# A nanobody against divalent cation tolerance protein

The starting design is a 119-residue nanobody with no reliably predicted position on its target, divalent cation tolerance protein. All structures and binding outcomes here are computed predictions, not measurements.

Target: MTSDISPSAWLTVLTTTDAADKAEHLARGAVQARHAACAQINGPVTSVYRWKGEIETAQEWQILFKTSEGRYPELEAWLLGAHDYDTPEVIATPVVRGSAGYLAWMEQETAG

Starting design: EVQLVESGGGVVQPGGSLRLSCAASGFISSNDYLSWVRQAPGKGPEWVSSIKWSDGRTLYADSVKGRFTISRDNSKNTLYLQMNSLRPEDTALYYCAKETRYGISLDYSSQGTLVTVSS

The predicted pose of the binder on its target:
Amino acid sequence: MTSDISPSAWLTVLTTTDAADKAEHLARGAVQARHAACAQINGPVTSVYRWKGEIETAQEWQILFKTSEGRYPELEAWLLGAHDYDTPEVIATPVVRGSAGYLAWMEQETAG
Amino acid sequence: EVQLVESGGGVVQPGGSLRLSCAASGFISSNDYLSWVRQAPGKGPEWVSSIKWSDGRTLYADSVKGRFTISRDNSKNTLYLQMNSLRPEDTALYYCAKETRYGISLDYSSQGTLVTVSS
């Protein structure tokens, strides 16, 4: 049972911001620095959440990064420093499968 | 892009009053909360009060309840903090900030306004 799941070499990393131009800044900067091979911006999205006693609805933008496990610490540090909030959403999901050519491309674009 | 400029700080004796202002240049969304935050020398930031821009709902830290009143004037794009019954522990640099569920927005440039409560 425990041997059936191996740590992934690749991650997708999600963060969220409240403006399209902020999303572009985060996406472009991370790719330029090779902290991620790719960044995809999705938005606007409707976010629903409880905050300060009320259910709030807001328009937000998501950025999905594709990166390596080895680059994740640099990506996280860059996002925490570049993000305009003091507690931003930064969460990672393992890539369990990918096509060989795409994964090779990701390796090349995150090689420093 | 929103710029926030604080004013109204000064030196006051214990038990005195001050009114702080925070003028905003730019759009403030109806869903936004604007907050007063203070930082005493050698300490981290401490949340003081928040107001929801659309409907005026207010929240206060326990340490200031009953003494401080937050308000806003939408027509002047200005946030206020009326501070009464001031105590020496209220001495701090006070600044205003946009607040979201991800915390305080860090893209604002602010010097803050100094409040000193001493005899």

Numbering runs sequentially along each chain, without an antibody scheme. Each variant makes one swap in the running best binder and is compared with it.

## The binding loops and their flanks

What does Leu59Tyr, on the strand leaving CDR2, do to affinity?

Result: It leaves predicted affinity about unchanged and is not kept. The binder does acquire a defined pose, with Tyr59 against target Trp51, Lys52 and Glu54 and hydrogen-bonded to Glu56.

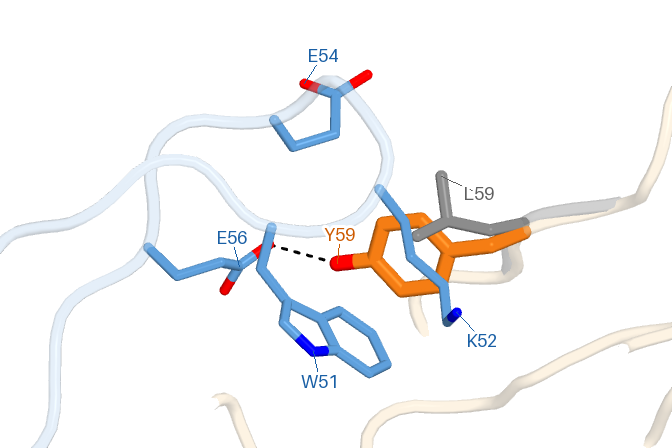
Leu59Tyr, with the old side chain gray, the new one orange, and target Trp51, Lys52, Glu54 and Glu56 blue. The close-ups each come from a single predicted structure, whose polar contacts are dashed; the discussion ignores those that don't recur across predictions.

Does Tyr102Asn, in CDR3, help, hurt or make no difference?

Result: It hurts predicted binding. A small amide replaces an aromatic ring, but neither design is placed reliably enough for contacts to explain the loss.

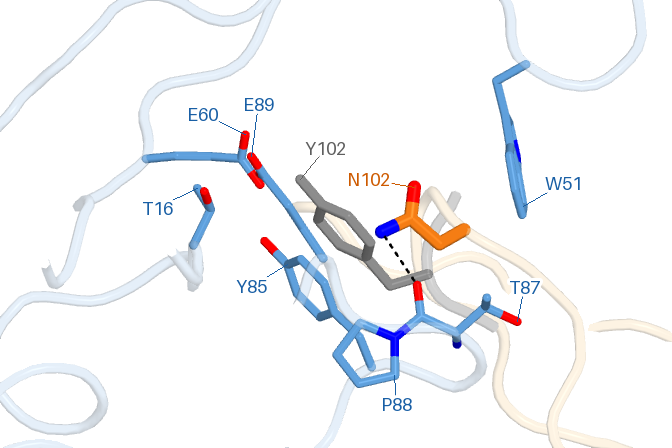
Tyr102Asn with target Thr16, Glu60, Tyr85 and Pro88.

Should Ser29Gly, in CDR1, go into affinity maturation?

Result: Yes; it seems to boost modelled binding and becomes the running best. The binder now has a defined pose, although Gly29 makes no lasting target contact. Glycine may let the loop adopt a more suitable shape.

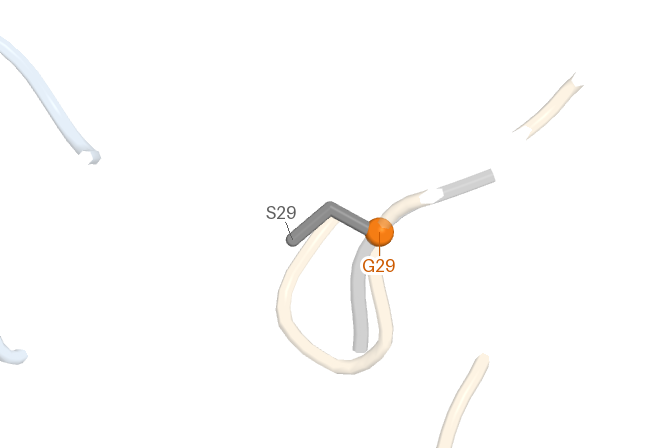
Ser29Gly, with no target residue close enough to draw.

Does Tyr102Ala damage the interface?

Result: Yes, predicted binding likely suffers. Tyr102 rests against target Thr16, Glu60, Tyr85, Pro88 and Glu89, hydrogen-bonds to Glu60, and pairs backbones with Thr87. With alanine the pose becomes uncertain, suggesting that the large side chain anchors it.

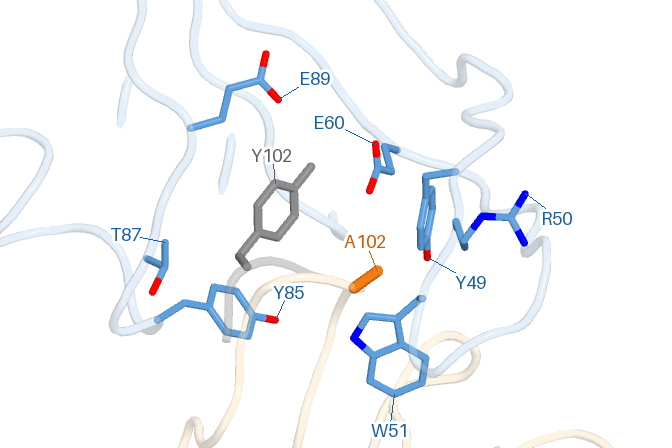
Tyr102Ala with target Glu60, Tyr85, Thr87 and Glu89.

How does Ser105Phe, further along CDR3, affect affinity?

Result: Predicted affinity stays about level, so serine remains. Ser105 touches target Tyr85 and hydrogen-bonds to the Asp84 backbone, whereas phenylalanine lies against both. Added packing may offset the lost bond, though contacts also change elsewhere.

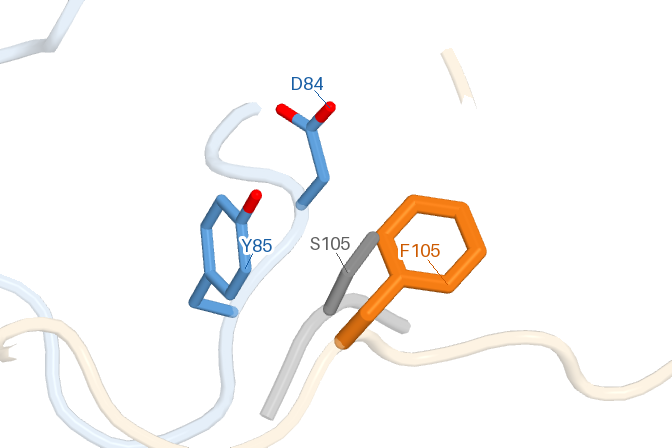
Ser105Phe beside target Asp84 and Tyr85.

Is Thr100Ser, also in CDR3, helpful, harmful or neutral?

Result: It helps predicted binding greatly and joins Ser29Gly in the running best. Both residues touch target Tyr85 and make a backbone hydrogen bond to target Trp51, so local contacts do not explain the gain. Losing a methyl group may let the loops settle: binder Tyr102 trades packing against target Glu60 and Glu89 for Thr17, and binder Asp32 leaves the like-charged target Asp18.

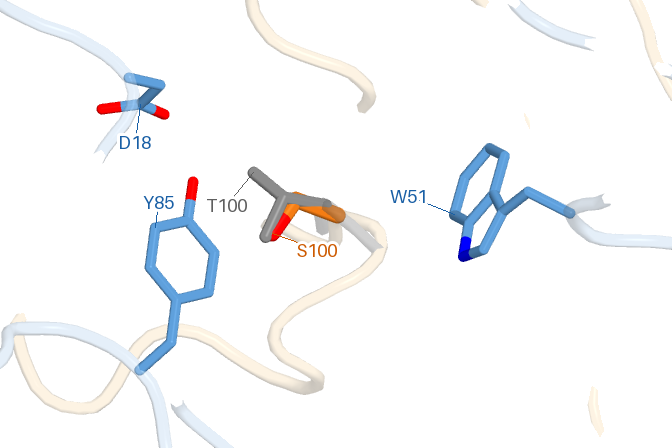
Thr100Ser with target Asp18, Trp51 and Tyr85.

## Facing the target hairpin around Lys52

Does Ser50Trp, at the entrance to CDR2, belong in the maturation round?

Result: No; it seems to undermine modelled binding severely. Serine only grazes target Trp51 and Lys52. Tryptophan presses against that lysine, but binder Leu59 loses contact with target Trp51. Despite new contacts elsewhere, the bulky ring may disturb the fit.

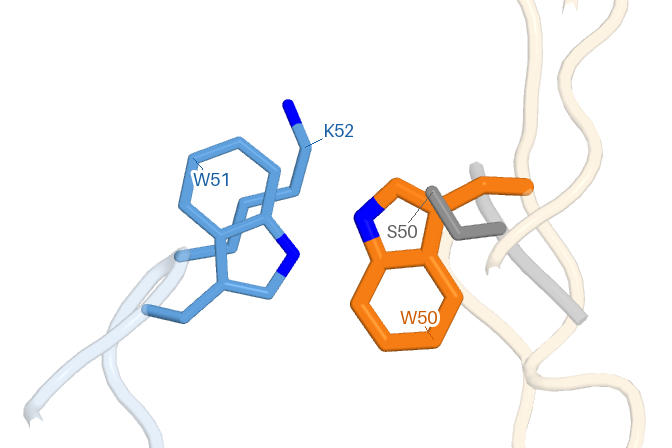
Ser50Trp beside target Trp51 and Lys52.

Would Leu59Arg harm the interface?

Result: No, predicted binding likely holds, and without a gain leucine stays. Leu59 lies against target Trp51, Lys52 and Glu54. Arginine keeps the latter two contacts, hydrogen-bonds to the Trp51 backbone and forms a salt bridge with target Glu56. The cost of drawing its charge out of water may cancel those additions.

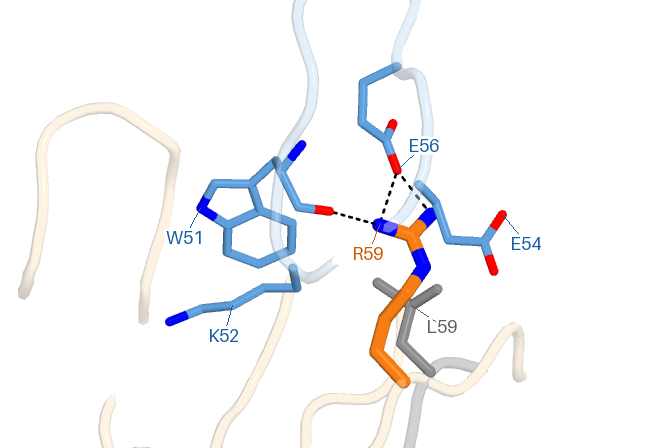
Leu59Arg with target Trp51, Lys52, Glu54 and Glu56.

## Along the target loop around Asp86

What happens to affinity with Asp107Asn, late in CDR3?

Result: Predicted affinity falls. Asp107 sits near the like-charged target Asp84, which asparagine only brushes, so local contacts do not explain the loss. Binder Asp32 does return toward target Asp18, possibly adding repulsion there.

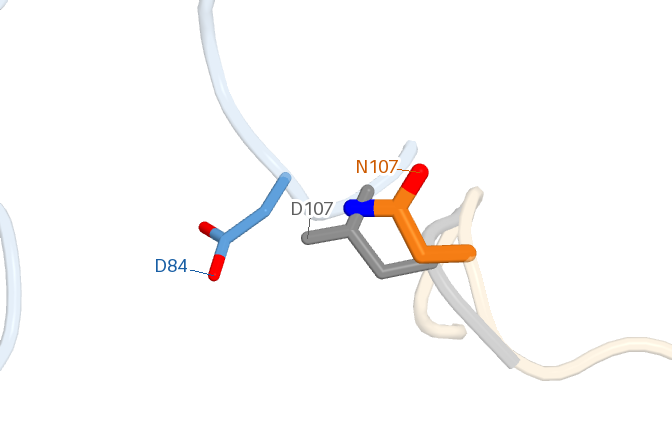
Asp107Asn beside target Asp84.

How does Ile104Lys, in mid-CDR3, rate: helpful, harmful or neutral?

Result: It hurts predicted binding badly. Both residues make the same backbone hydrogen bonds to target Asp86, but binder Glu99 loses its salt bridge with target Lys52. Replacing a branched hydrophobic side chain with a flexible charged one may unsettle the loop.

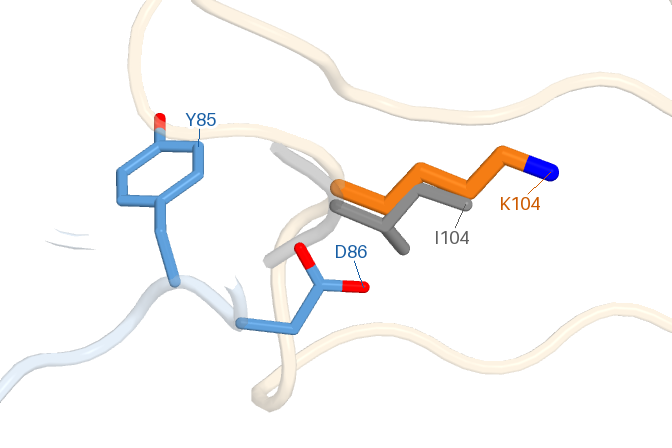
Ile104Lys with target Tyr85 and Asp86.

Should the neighboring swap Gly103Asn be carried into maturation?

Result: No; it seems to weaken computed binding sharply. Glycine skims target Tyr85, Asp86 and Thr87. Asparagine contacts the first two and hydrogen-bonds to the Asp86 backbone, but the pose shifts. Binder Ser100 loses its contacts and Arg101 its salt bridge to target Glu89, suggesting that a side chain fits here only by displacing the loop.

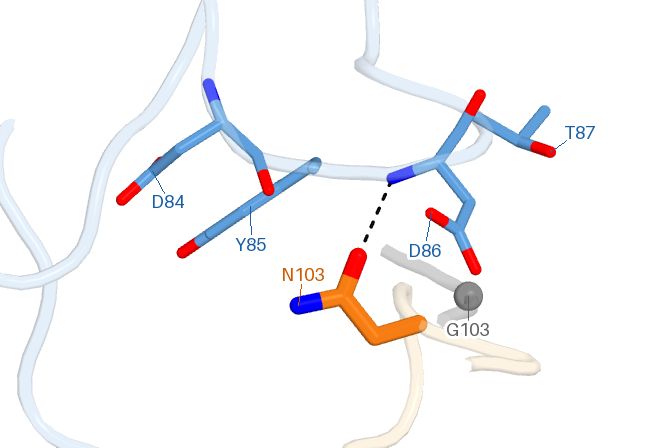
Gly103Asn with target Asp84, Tyr85, Asp86 and Thr87.

## The hairpin edge and the surface around target Glu60

Is Leu59Asp damaging to the interface?

Result: Yes, predicted binding likely suffers greatly. Leucine's packing against target Trp51, Lys52 and Glu54 gives way to an uncertain pose. Since tyrosine and arginine are tolerated, aspartate is probably repelled by target Glu54 and Glu56, or too short to pack.

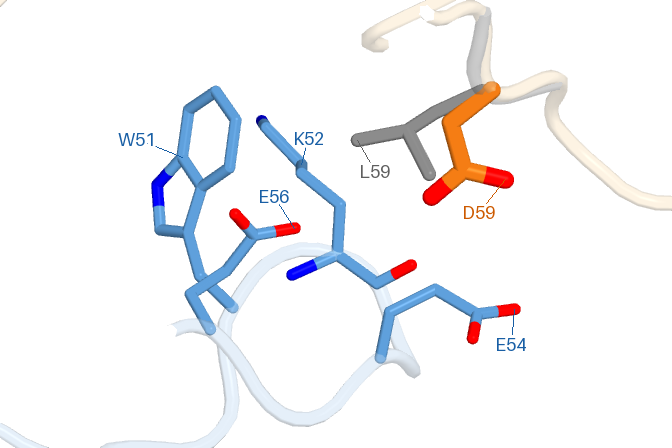
Leu59Asp with target Trp51, Lys52, Glu54 and Glu56.

What does Arg101Met, in CDR3, do to affinity?

Result: It lowers predicted affinity. Arginine leans on target Tyr49 and forms salt bridges with Glu60 and Glu89. Methionine touches Tyr49 and Glu60 but lacks the charge this acidic patch appears to prefer. Binder Tyr102 also loses contact with target Thr16 and Thr17.

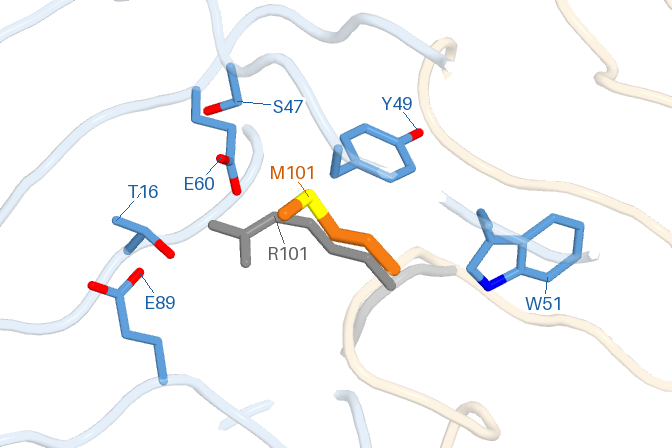
Arg101Met with target Tyr49, Glu60 and Glu89.

Does Tyr102Thr help, hurt or leave binding alone?

Result: It hurts predicted binding severely. Tyrosine nestles among target Thr16, Thr17, Tyr85 and Pro88, with hydrogen bonds to Glu60 and the Thr87 backbone. The threonine variant cannot be placed reliably, probably because its short side chain cannot span that surface.

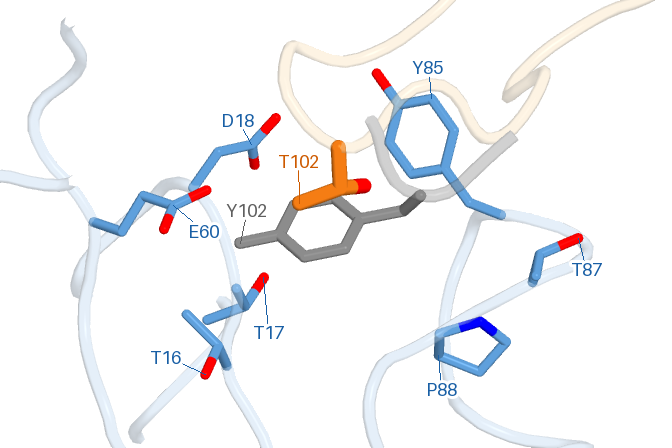
Tyr102Thr with target Thr16, Thr17, Glu60, Tyr85 and Pro88.

Should Tyr102Phe go into the maturation round?

Result: Yes; it seems to strengthen modelled binding and becomes the running best. Phenylalanine preserves the ring's contacts and the backbone pairing with target Thr87, and rests against target Glu60 instead of hydrogen-bonding to it. The ring apparently matters, while the hydroxyl may cost more to bury than its bond repays.

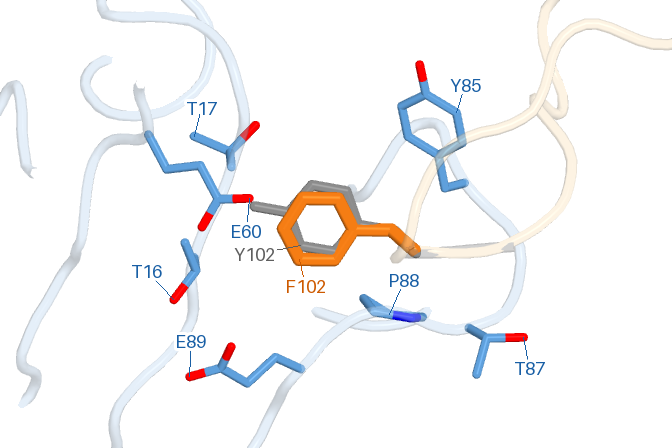
Tyr102Phe with target Thr16, Thr17, Glu60, Tyr85, Thr87 and Pro88.

Would Phe102Ser damage the interface?

Result: Yes, predicted binding likely suffers heavily. Phenylalanine contacts target Thr16, Thr17, Glu60, Tyr85 and Pro88, whereas serine leaves the binder without a dependable pose. As with asparagine, alanine and threonine, the missing ring is the probable cause.

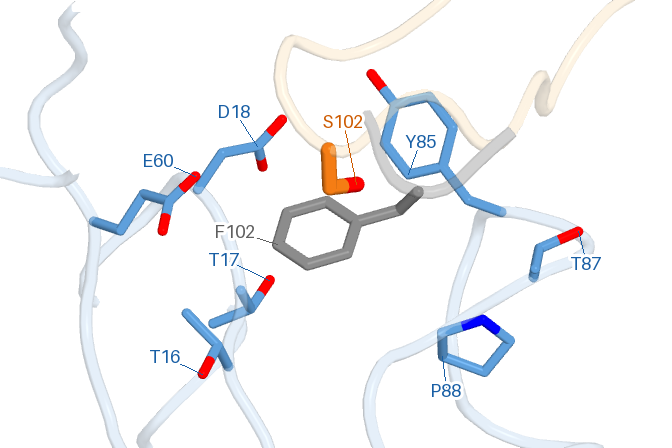
Phe102Ser with target Thr16, Thr17, Glu60, Tyr85 and Pro88.

How does Gly103Tyr affect affinity?

Result: It lowers predicted affinity steeply. Glycine's light contact with target Tyr85, Asp86 and Thr87 gives way to an unresolved pose. Together with the asparagine variant, this suggests little room for a side chain, or a backbone turn that needs glycine.

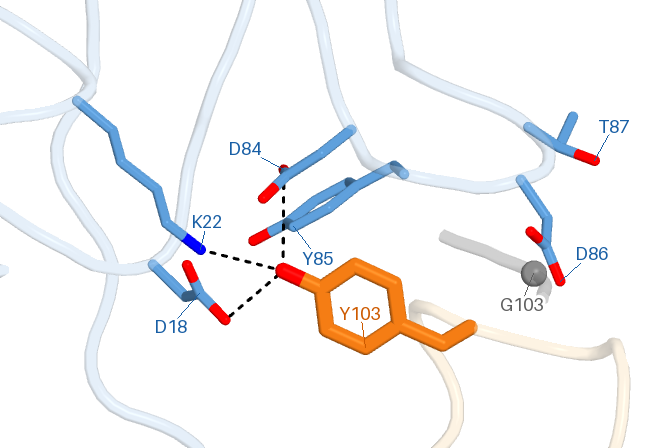
Gly103Tyr with target Asp84, Tyr85, Asp86 and Thr87.

## The whole interface

The overall best design carries Ser29Gly, Thr100Ser and Tyr102Phe. Its predicted binding is far better than the start's, with moderate confidence in the modelled interface.

Final design: EVQLVESGGGVVQPGGSLRLSCAASGFIGSNDYLSWVRQAPGKGPEWVSSIKWSDGRTLYADSVKGRFTISRDNSKNTLYLQMNSLRPEDTALYYCAKESRFGISLDYSSQGTLVTVSS

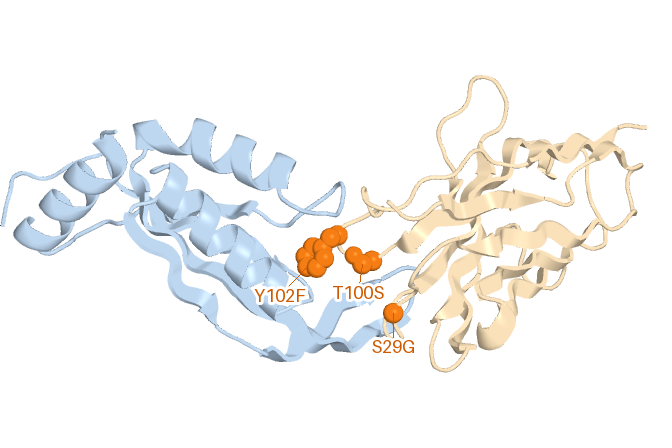
The final complex, target pale blue and binder pale orange, with Ser29Gly, Thr100Ser and Tyr102Phe as orange spheres.

The predictions favor a CDR3 lying along the target loop, with binder Phe102, Ile104 and Leu106 pairing backbones with target Thr87, Asp86 and Asp84, respectively. In the binder, they prefer an aromatic ring at 102, ideally phenylalanine, and a positive charge at 101 facing target Glu60 and Glu89. They also favor small residues: serine at 100, and glycine at 103 and, away from the contact surface, at 29.

At the hairpin, binder Tyr33, Trp47 and Leu59 cover target Trp51 and Lys52. Salt bridges join binder Arg57 to target Glu54 and Glu56, and binder Glu99 to target Lys52. Binder position 59 accepts leucine, tyrosine or arginine, and 105 accepts serine or phenylalanine.

The predictions argue against tryptophan at binder position 50, aspartate at 59, methionine at 101, lysine at 104 and asparagine at 107, and consistently against removing the ring at 102 or adding bulk at 103.